# Side-chain chemistry at a minibinder interface

The target was a response regulator from an unclassified Sphingomonas, possibly a single domain of it.

Target sequence: MNAIFPEGALNGCRTLIVEDEYFIAVLLERSLQDQGANIVASLGRLSDALEFARSDGFSADAALVDVNLDGEMSFALIDQLISRSVPVILLSGYDKHLLPTRFAALPQLQKPASMPQVIAAVRDAASVSSNRSE

Starting binder, the first template: MRRRRRRRRLRFLSEEEMRELFEGFHEIMEIAMRRYGLLSKGKSKKELRKLYKKMARIFIQYYYDPAPEMTEEEIEELVEELVDMLEESLASQ

A model of the two together, with the target as the first chain:
């Protein structure tokens, strides 16, 4: 990483987490924070995440988004994040065949994903966002 | 000499490694219970233990990245030990 991330794999990376299983959400948050990430929010409900992502003050370098939030598909949220130029990493228990074609190119981690896989995906996403933001 | 084979089947973790694993699990559980404590309200001891075992299994799968040599039986033994340690910790409060 360049000067934006001087130490740890994710130093300074502003990360959004959208995951309805609260234990997984806490695990992700703490694991990313241990690598230096700044968790801008950790949200479990689609409606809350949409409100947050639509707010004027919202920005993030990467978003980890569960495809299925307690039975609700997060497609509208993914669309919103893309429209804000936020790189999205999908967490899913199923393959790409369940996703609309417009999301086929997004990084996808099949649950359970090891923490090294998650950290690497966030790091890669943040690298893309950093290039766009500046 | 202890005659239970179960302890010999956990030879892949030293006492120090087990303590470190539990400290990580306990930290996540403490945060989760504090932040989401309402979710455990009204559950029986049996229901709570089922919840703790689910969480321990998630923790092992996501955070620990289990050794490739661990069988499902060994994973379950690790889950049981983490939950026993958690319940002991909670009872001392």
């Amino acid at each position: 990483m360049n000067a934006i991330f001087p130490e740890g794999a994710l130093n300074g990376c502003r990360t959004l987490i959208v995951e309805d299983e609260y234990f997984i959400a806490v695990l992700l948050e703490r694991s990313l924070q241990d690598q230096g990430a700044n968790i801008v929010a950790s949200l479990g409900r689609l409606s809350d995440a949409l409100e947050f992502a639509r707010s004027d003050g919202f920005s993030a370098d990467a978003a980890l988004v569960d495809v299925n939030l307690d039975g609700e598909m997060s497609f509208a949220l993914i669309d919103q994040l893309i429209s804000r130029s936020v790189p999205v990493i999908l967490l899913s228990g199923y393959d790409k065949h369940l996703l609309p074609t417009r999301f086929a190119a997004l990084p996808q981690l099949q649950k359970p994903a090891s923490m090294p896989q998650v950290i690497a995906a966030v790091r890669d996403a943040a690298s893309v966002s950093s290039n766009r933001s500046e | 000499m202890r005659r239970r084979r179960r302890r010999r089947r956990l030879r892949f973790l030293s006492e120090e490694e087990m303590r470190e694993l539990f400290e990580g699990f306990h930290e996540i559980m403490e945060i989760a219970m504090r932040r989401y404590g309402l979710l455990s309200k009204g559950k029986s001891k049996k229901e709570l233990r089922k919840l703790y075992k689910k969480m321990a299994r998630i923790f092992i799968q996501y955070y620990y990245d289990p050794a490739p040599e661990m069988t499902e039986e060994e994973i379950e033994e690790l889950v049981e030990e983490l939950v026993d340690m958690l319940e002991e910790s909670l009872a001392s409060q």

All structures, and the effects of all substitutions, were predicted by computation rather than measured.

## The binder's second helix

The first candidate was L51I/K54R/F59I. Binder Leu51 had grazed target Tyr22, Lys54 had formed a salt bridge with target Glu21, and Phe59 had rested on target Phe23 and Leu27. For this variant, predicted affinity declined. Ile51 and Arg54 preserved the old contacts, but Ile59 no longer reached Leu27, and binder Tyr62 lost its backbone hydrogen bond to target Met115. The smaller side chain at 59 was a plausible cause, though not isolated.

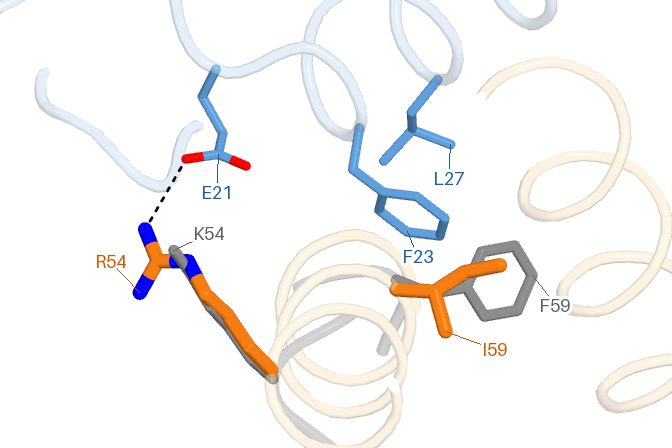
F59I and K54R near target Glu21, Phe23 and Leu27, with old side chains gray, new ones orange and target residues blue. Here and below, any dashes link polar atoms that lie close in one sampled model; only those that persist from model to model count as bonds in the text.

In L39T/L51F/Y63P, the original binder Leu39 had leaned on target Tyr22, Leu51 had brushed it, and Tyr63 had skimmed target Met115. This variant had lower predicted affinity than the template. Pro63 met target Ser114 and took over the backbone bond to Met115, which binder Tyr64 now also touched. However, binder positions 39, 51 and 55 all left Tyr22, which may have outweighed those gains.

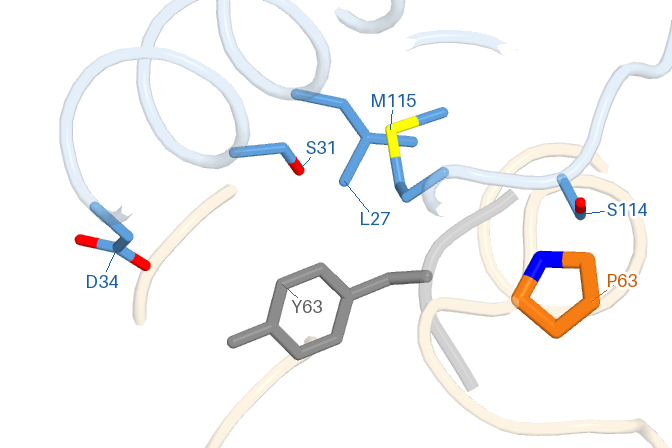
Y63P with target Ser114 and Met115.

Y62F removed the hydroxyl from a binder ring that had contacted target Ile24, Leu27 and Pro112. The candidate was predicted to perform on par with the template, which was retained. Phe62 lay against target Leu27, Leu28 and Met115 and kept the backbone bond, so the hydroxyl appeared dispensable.

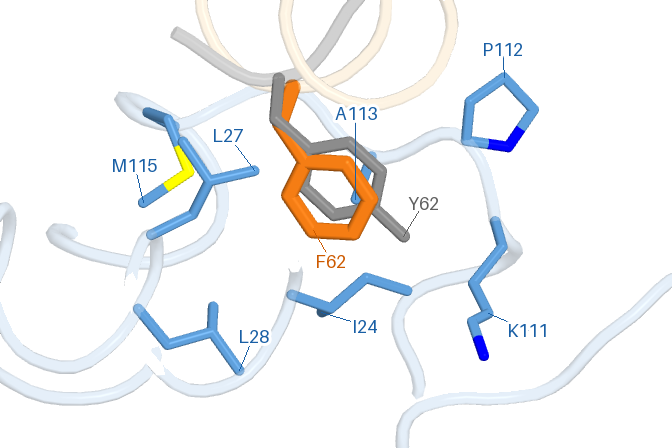
Y62F among target Ile24, Leu27, Leu28, Pro112 and Met115.

## Around target Phe23

F25D/R35K altered binder Phe25, which had packed against target Phe23, and Arg35, which had paired with target Glu29. Introducing these substitutions gave far looser predicted binding. No reliable binding arrangement emerged. Lysine conserved the charge at 35, so the likelier culprit was a carboxylate beside a hydrophobic ring.

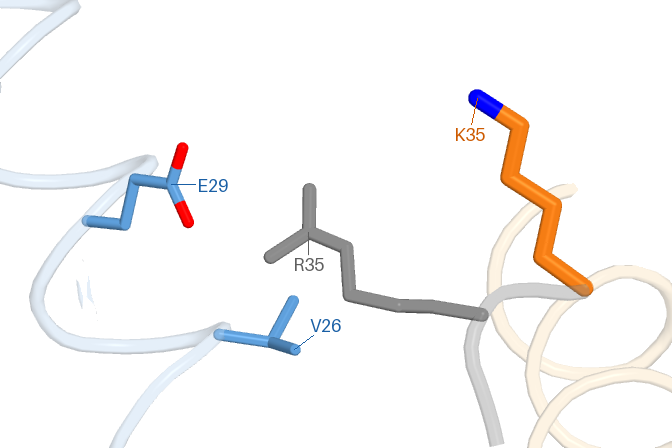
R35K near target Val26 and Glu29, with the variant overlaid on the template's pose.

M55V shortened a binder side chain that had spanned target Tyr22 and Phe23. Predicted affinity declined sharply. Val55 touched only Phe23, which lost binder Phe25, Ile28 and Met29 and met Ala32 and Leu51 instead. Valine's branching near the backbone may have disturbed how the ring sat between the helices.

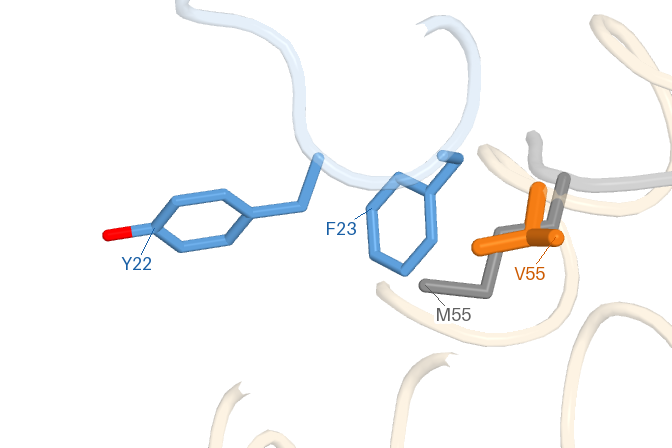
M55V beside target Tyr22 and Phe23.

F25I/L51F/Q61I replaced binder residues that had, respectively, packed on target Phe23, grazed Tyr22 and rested on Pro112. The variant's predicted affinity was much lower than the template's. Phe51 settled on Tyr22 and Ile61 stayed on Pro112, but Ile25 found no lasting partner, and binder Met29 also left Phe23. Hydrophobicity alone was perhaps insufficient at 25, although the accompanying substitutions could have contributed.

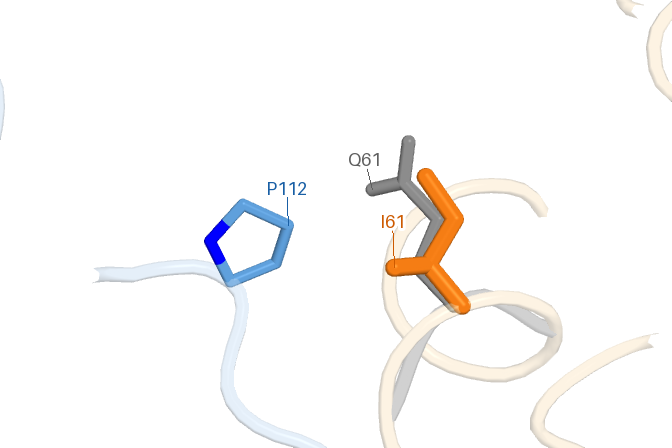
Q61I next to target Pro112.

F59L changed only the binder ring lying on target Phe23 and Leu27. This candidate performed worse than the template in the prediction. Leu59 scarcely reached either residue, suggesting that, like isoleucine, it left the space underfilled.

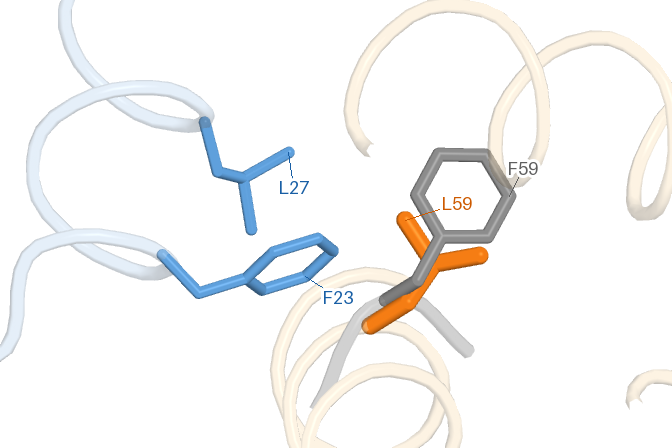
F59L facing target Phe23 and Leu27.

F25E/Q61R put charges where binder Phe25 had met target Phe23 and Gln61 had met target Pro112. With this pair, much looser binding was expected. The complex could not be modelled with confidence. Every replacement of Phe25 had accompanied a large drop, implicating that ring, though it was never changed alone.

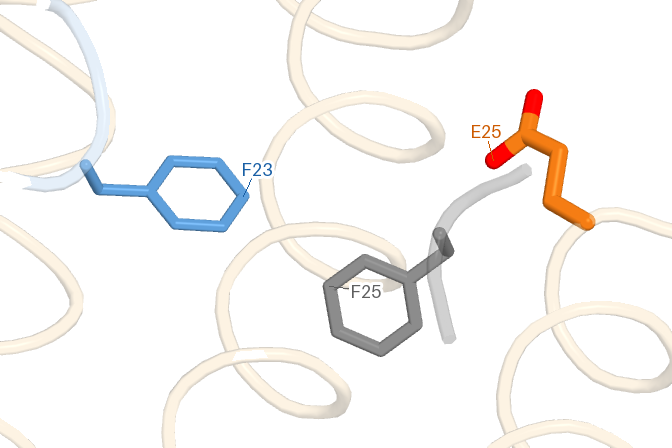
F25E near target Phe23, with the variant overlaid on the template's pose.

I28K/L39Y/K54Y involved binder Ile28, nestled among target Phe23, Val26, Leu27 and Arg30, along with Leu39 on target Tyr22 and Lys54 opposite target Glu21. Computed affinity declined steeply. Again, no trustworthy arrangement was found. Burying lysine near an arginine was probably costly, as was giving up the salt bridge at 54, but the effects could not be separated.

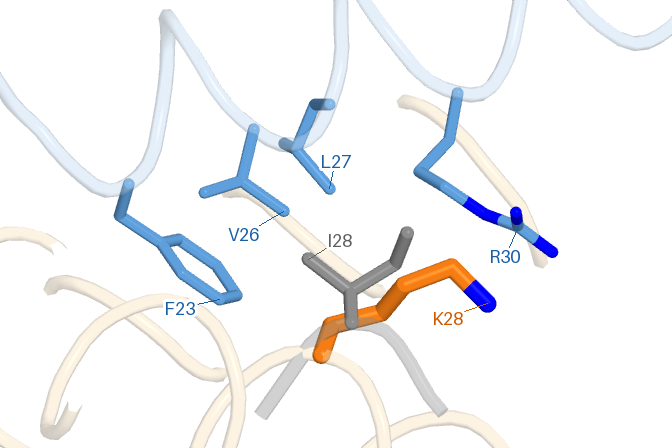
I28K with target Phe23, Val26, Leu27 and Arg30.

## The loop after helix 2 and the face of helix 1

D65N neutralized a binder loop residue that had only brushed target Ser114. Its predicted affinity was similar to that of the template, which stayed in place. Asn65 packed against Ser114 and hydrogen-bonded to the backbone of target Pro112, while binder Tyr62 lost its bond to target Met115. The gain and loss may have cancelled.

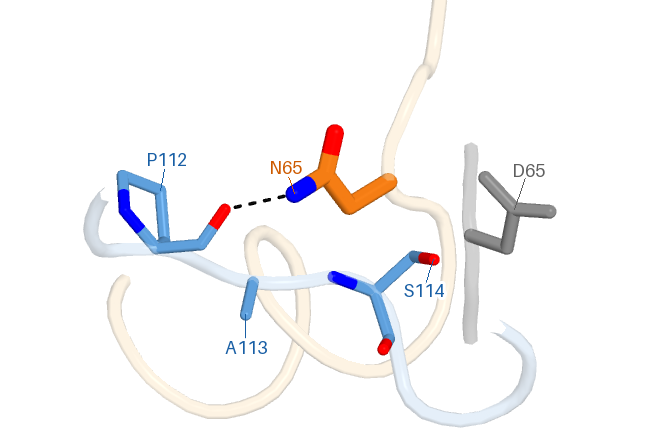
D65N beside target Pro112, Ala113 and Ser114.

A32L enlarged a small binder residue that had touched target Tyr22. The variant was predicted to perform worse than the template. Leu32 reached both Tyr22 and target Phe23, but binder Met55 lost Tyr22. Leucine and methionine may have competed for room.

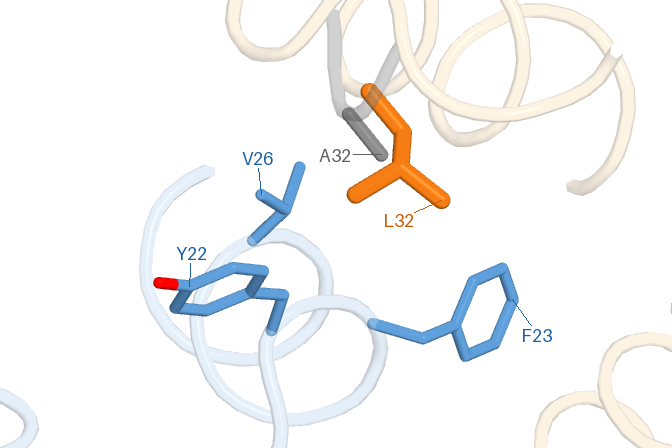
A32L near target Tyr22, Phe23 and Val26.

I28T/Y36F changed binder Ile28, in contact with target Phe23, Val26, Leu27 and Arg30, and Tyr36, which lay on target Tyr22. Introducing both gave looser predicted binding. Phe36 kept Tyr22 and added Val26, whereas Thr28 lost Arg30. A smaller, more polar residue probably suited the greasy site at 28 less well.

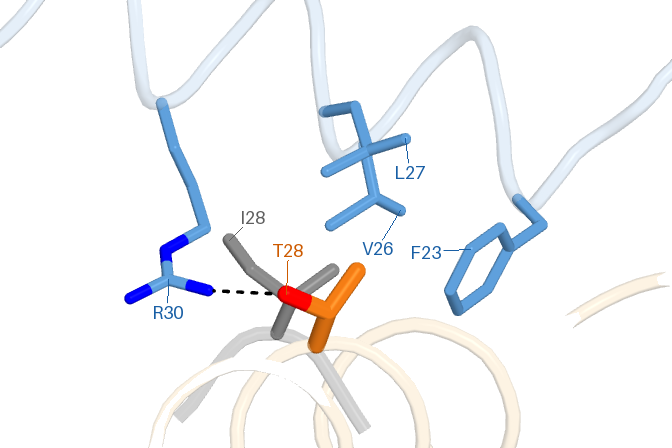
I28T among target Phe23, Val26, Leu27 and Arg30.

## The surface from target Tyr22 to Met115

Y62M/Y63M exchanged adjacent binder rings. Tyr62 had touched target Ile24, Leu27 and Pro112 and bonded through its backbone to Met115, which Tyr63 had only skimmed. Predicted affinity improved, and this candidate became the template. Met62 gave up Pro112 but kept the rest, while Met63 packed against Leu27 and Met115. Flexible, nonpolar chains may have fitted this patch better, though neither substitution was tested alone.

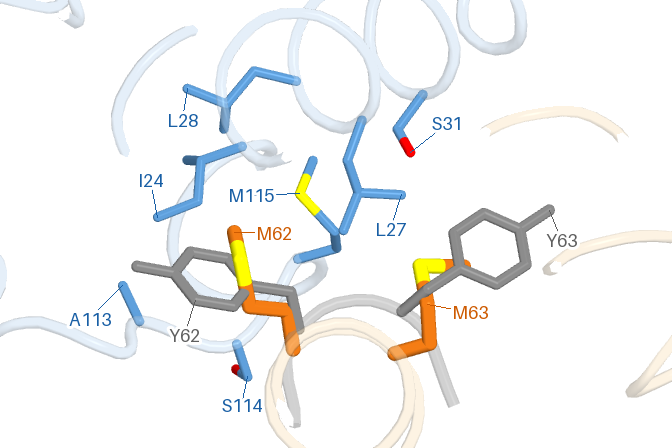
Y62M and Y63M near target Ile24, Leu27 and Met115.

M55N replaced a binder methionine that, in this template, touched target Phe23 but no longer Tyr22. The variant had higher predicted affinity and was carried forward. Asn55 kept Phe23 and hydrogen-bonded to Tyr22, and binder Leu39 regained contact with that tyrosine. Unlike valine, asparagine offered a polar tip without branching next to the backbone, which may explain their different outcomes.

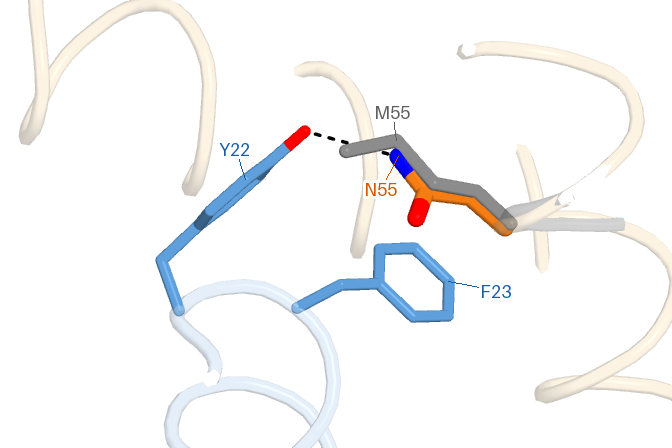
M55N beside target Tyr22 and Phe23.

In L13I/G24Y/A32L, binder Leu13 and Gly24 had lacked lasting target contacts, and Ala32 had touched target Tyr22. The candidate was predicted to outperform the template and replaced it. Tyr24 lay against target Arg30 and hydrogen-bonded to Ser31, including its backbone, and to Asp34. Leu32 touched target Tyr22 and Phe23, Ile13 stayed clear, and binder Met63 left target Leu27 and Met115. The new tyrosine was a likely contributor, but was not isolated. Leu32, previously unfavorable, may have been accommodated by the shorter Asn55, or simply offset by other gains.

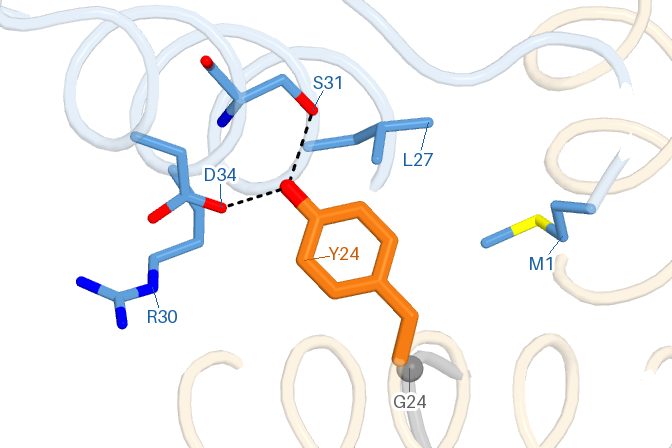
G24Y with target Arg30, Ser31 and Asp34.

F59W enlarged the binder ring resting on target Phe23 and Leu27. With this substitution, far looser binding was predicted. Trp59 kept both partners, but binder Lys54 lost target Glu21 and Gln61 lost target Pro112. The extra bulk probably displaced helix 2, so both smaller and larger residues seemed to fit less well than phenylalanine.

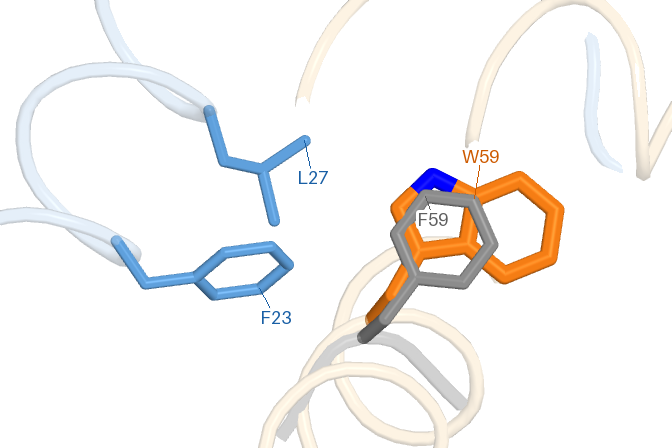
F59W against target Phe23 and Leu27.

## The assembled interface

The best design carried L13I/G24Y/A32L/M55N/Y62M/Y63M. It had a confidently modelled interface and far better predicted binding than the starting binder.

Final binder: MRRRRRRRRLRFISEEEMRELFEYFHEIMEILMRRYGLLSKGKSKKELRKLYKKNARIFIQMMYDPAPEMTEEEIEELVEELVDMLEESLASQ

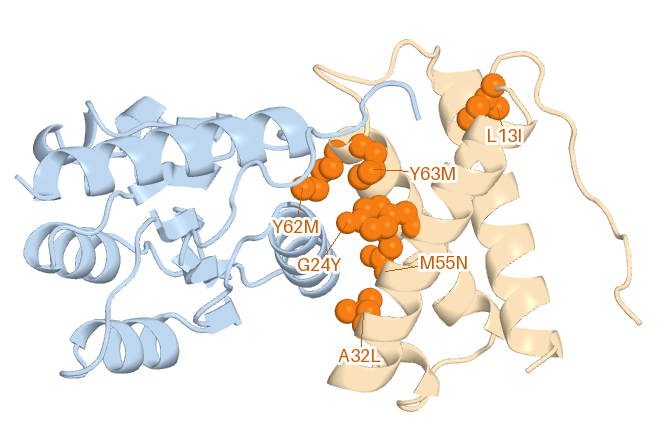
The final complex, with the target pale blue, the binder pale orange and side chains differing from the start as orange spheres.

The predictions favored a close-fitting hydrophobic enclosure for target Phe23 and its neighbours, built from binder Phe25, Ile28, Met29, Ile58 and Phe59. Binder Ile31 covered target Val26, while Leu32 and Tyr36 met target Tyr22. At binder position 55 they favored asparagine, although its hydrogen bond to Tyr22 did not persist in the final model. Methionines were preferred as a pair at 62 and 63, with Met62 bonding to the backbone of target Met115 and Met63 ending up on target Phe5.

Around that core, the favored design supplied polar partners: binder Tyr24 for target Ser31 and Asp34, and salt bridges from binder Glu27, Arg35 and Lys54 to target Arg30, Glu29 and Glu21, respectively. The predictions argued against resizing binder Phe59, placing valine at 55, or introducing Leu32 alone beside Met55. On evidence from combined substitutions, they also disfavored removing the ring at 25 or putting a polar or charged side chain at 28.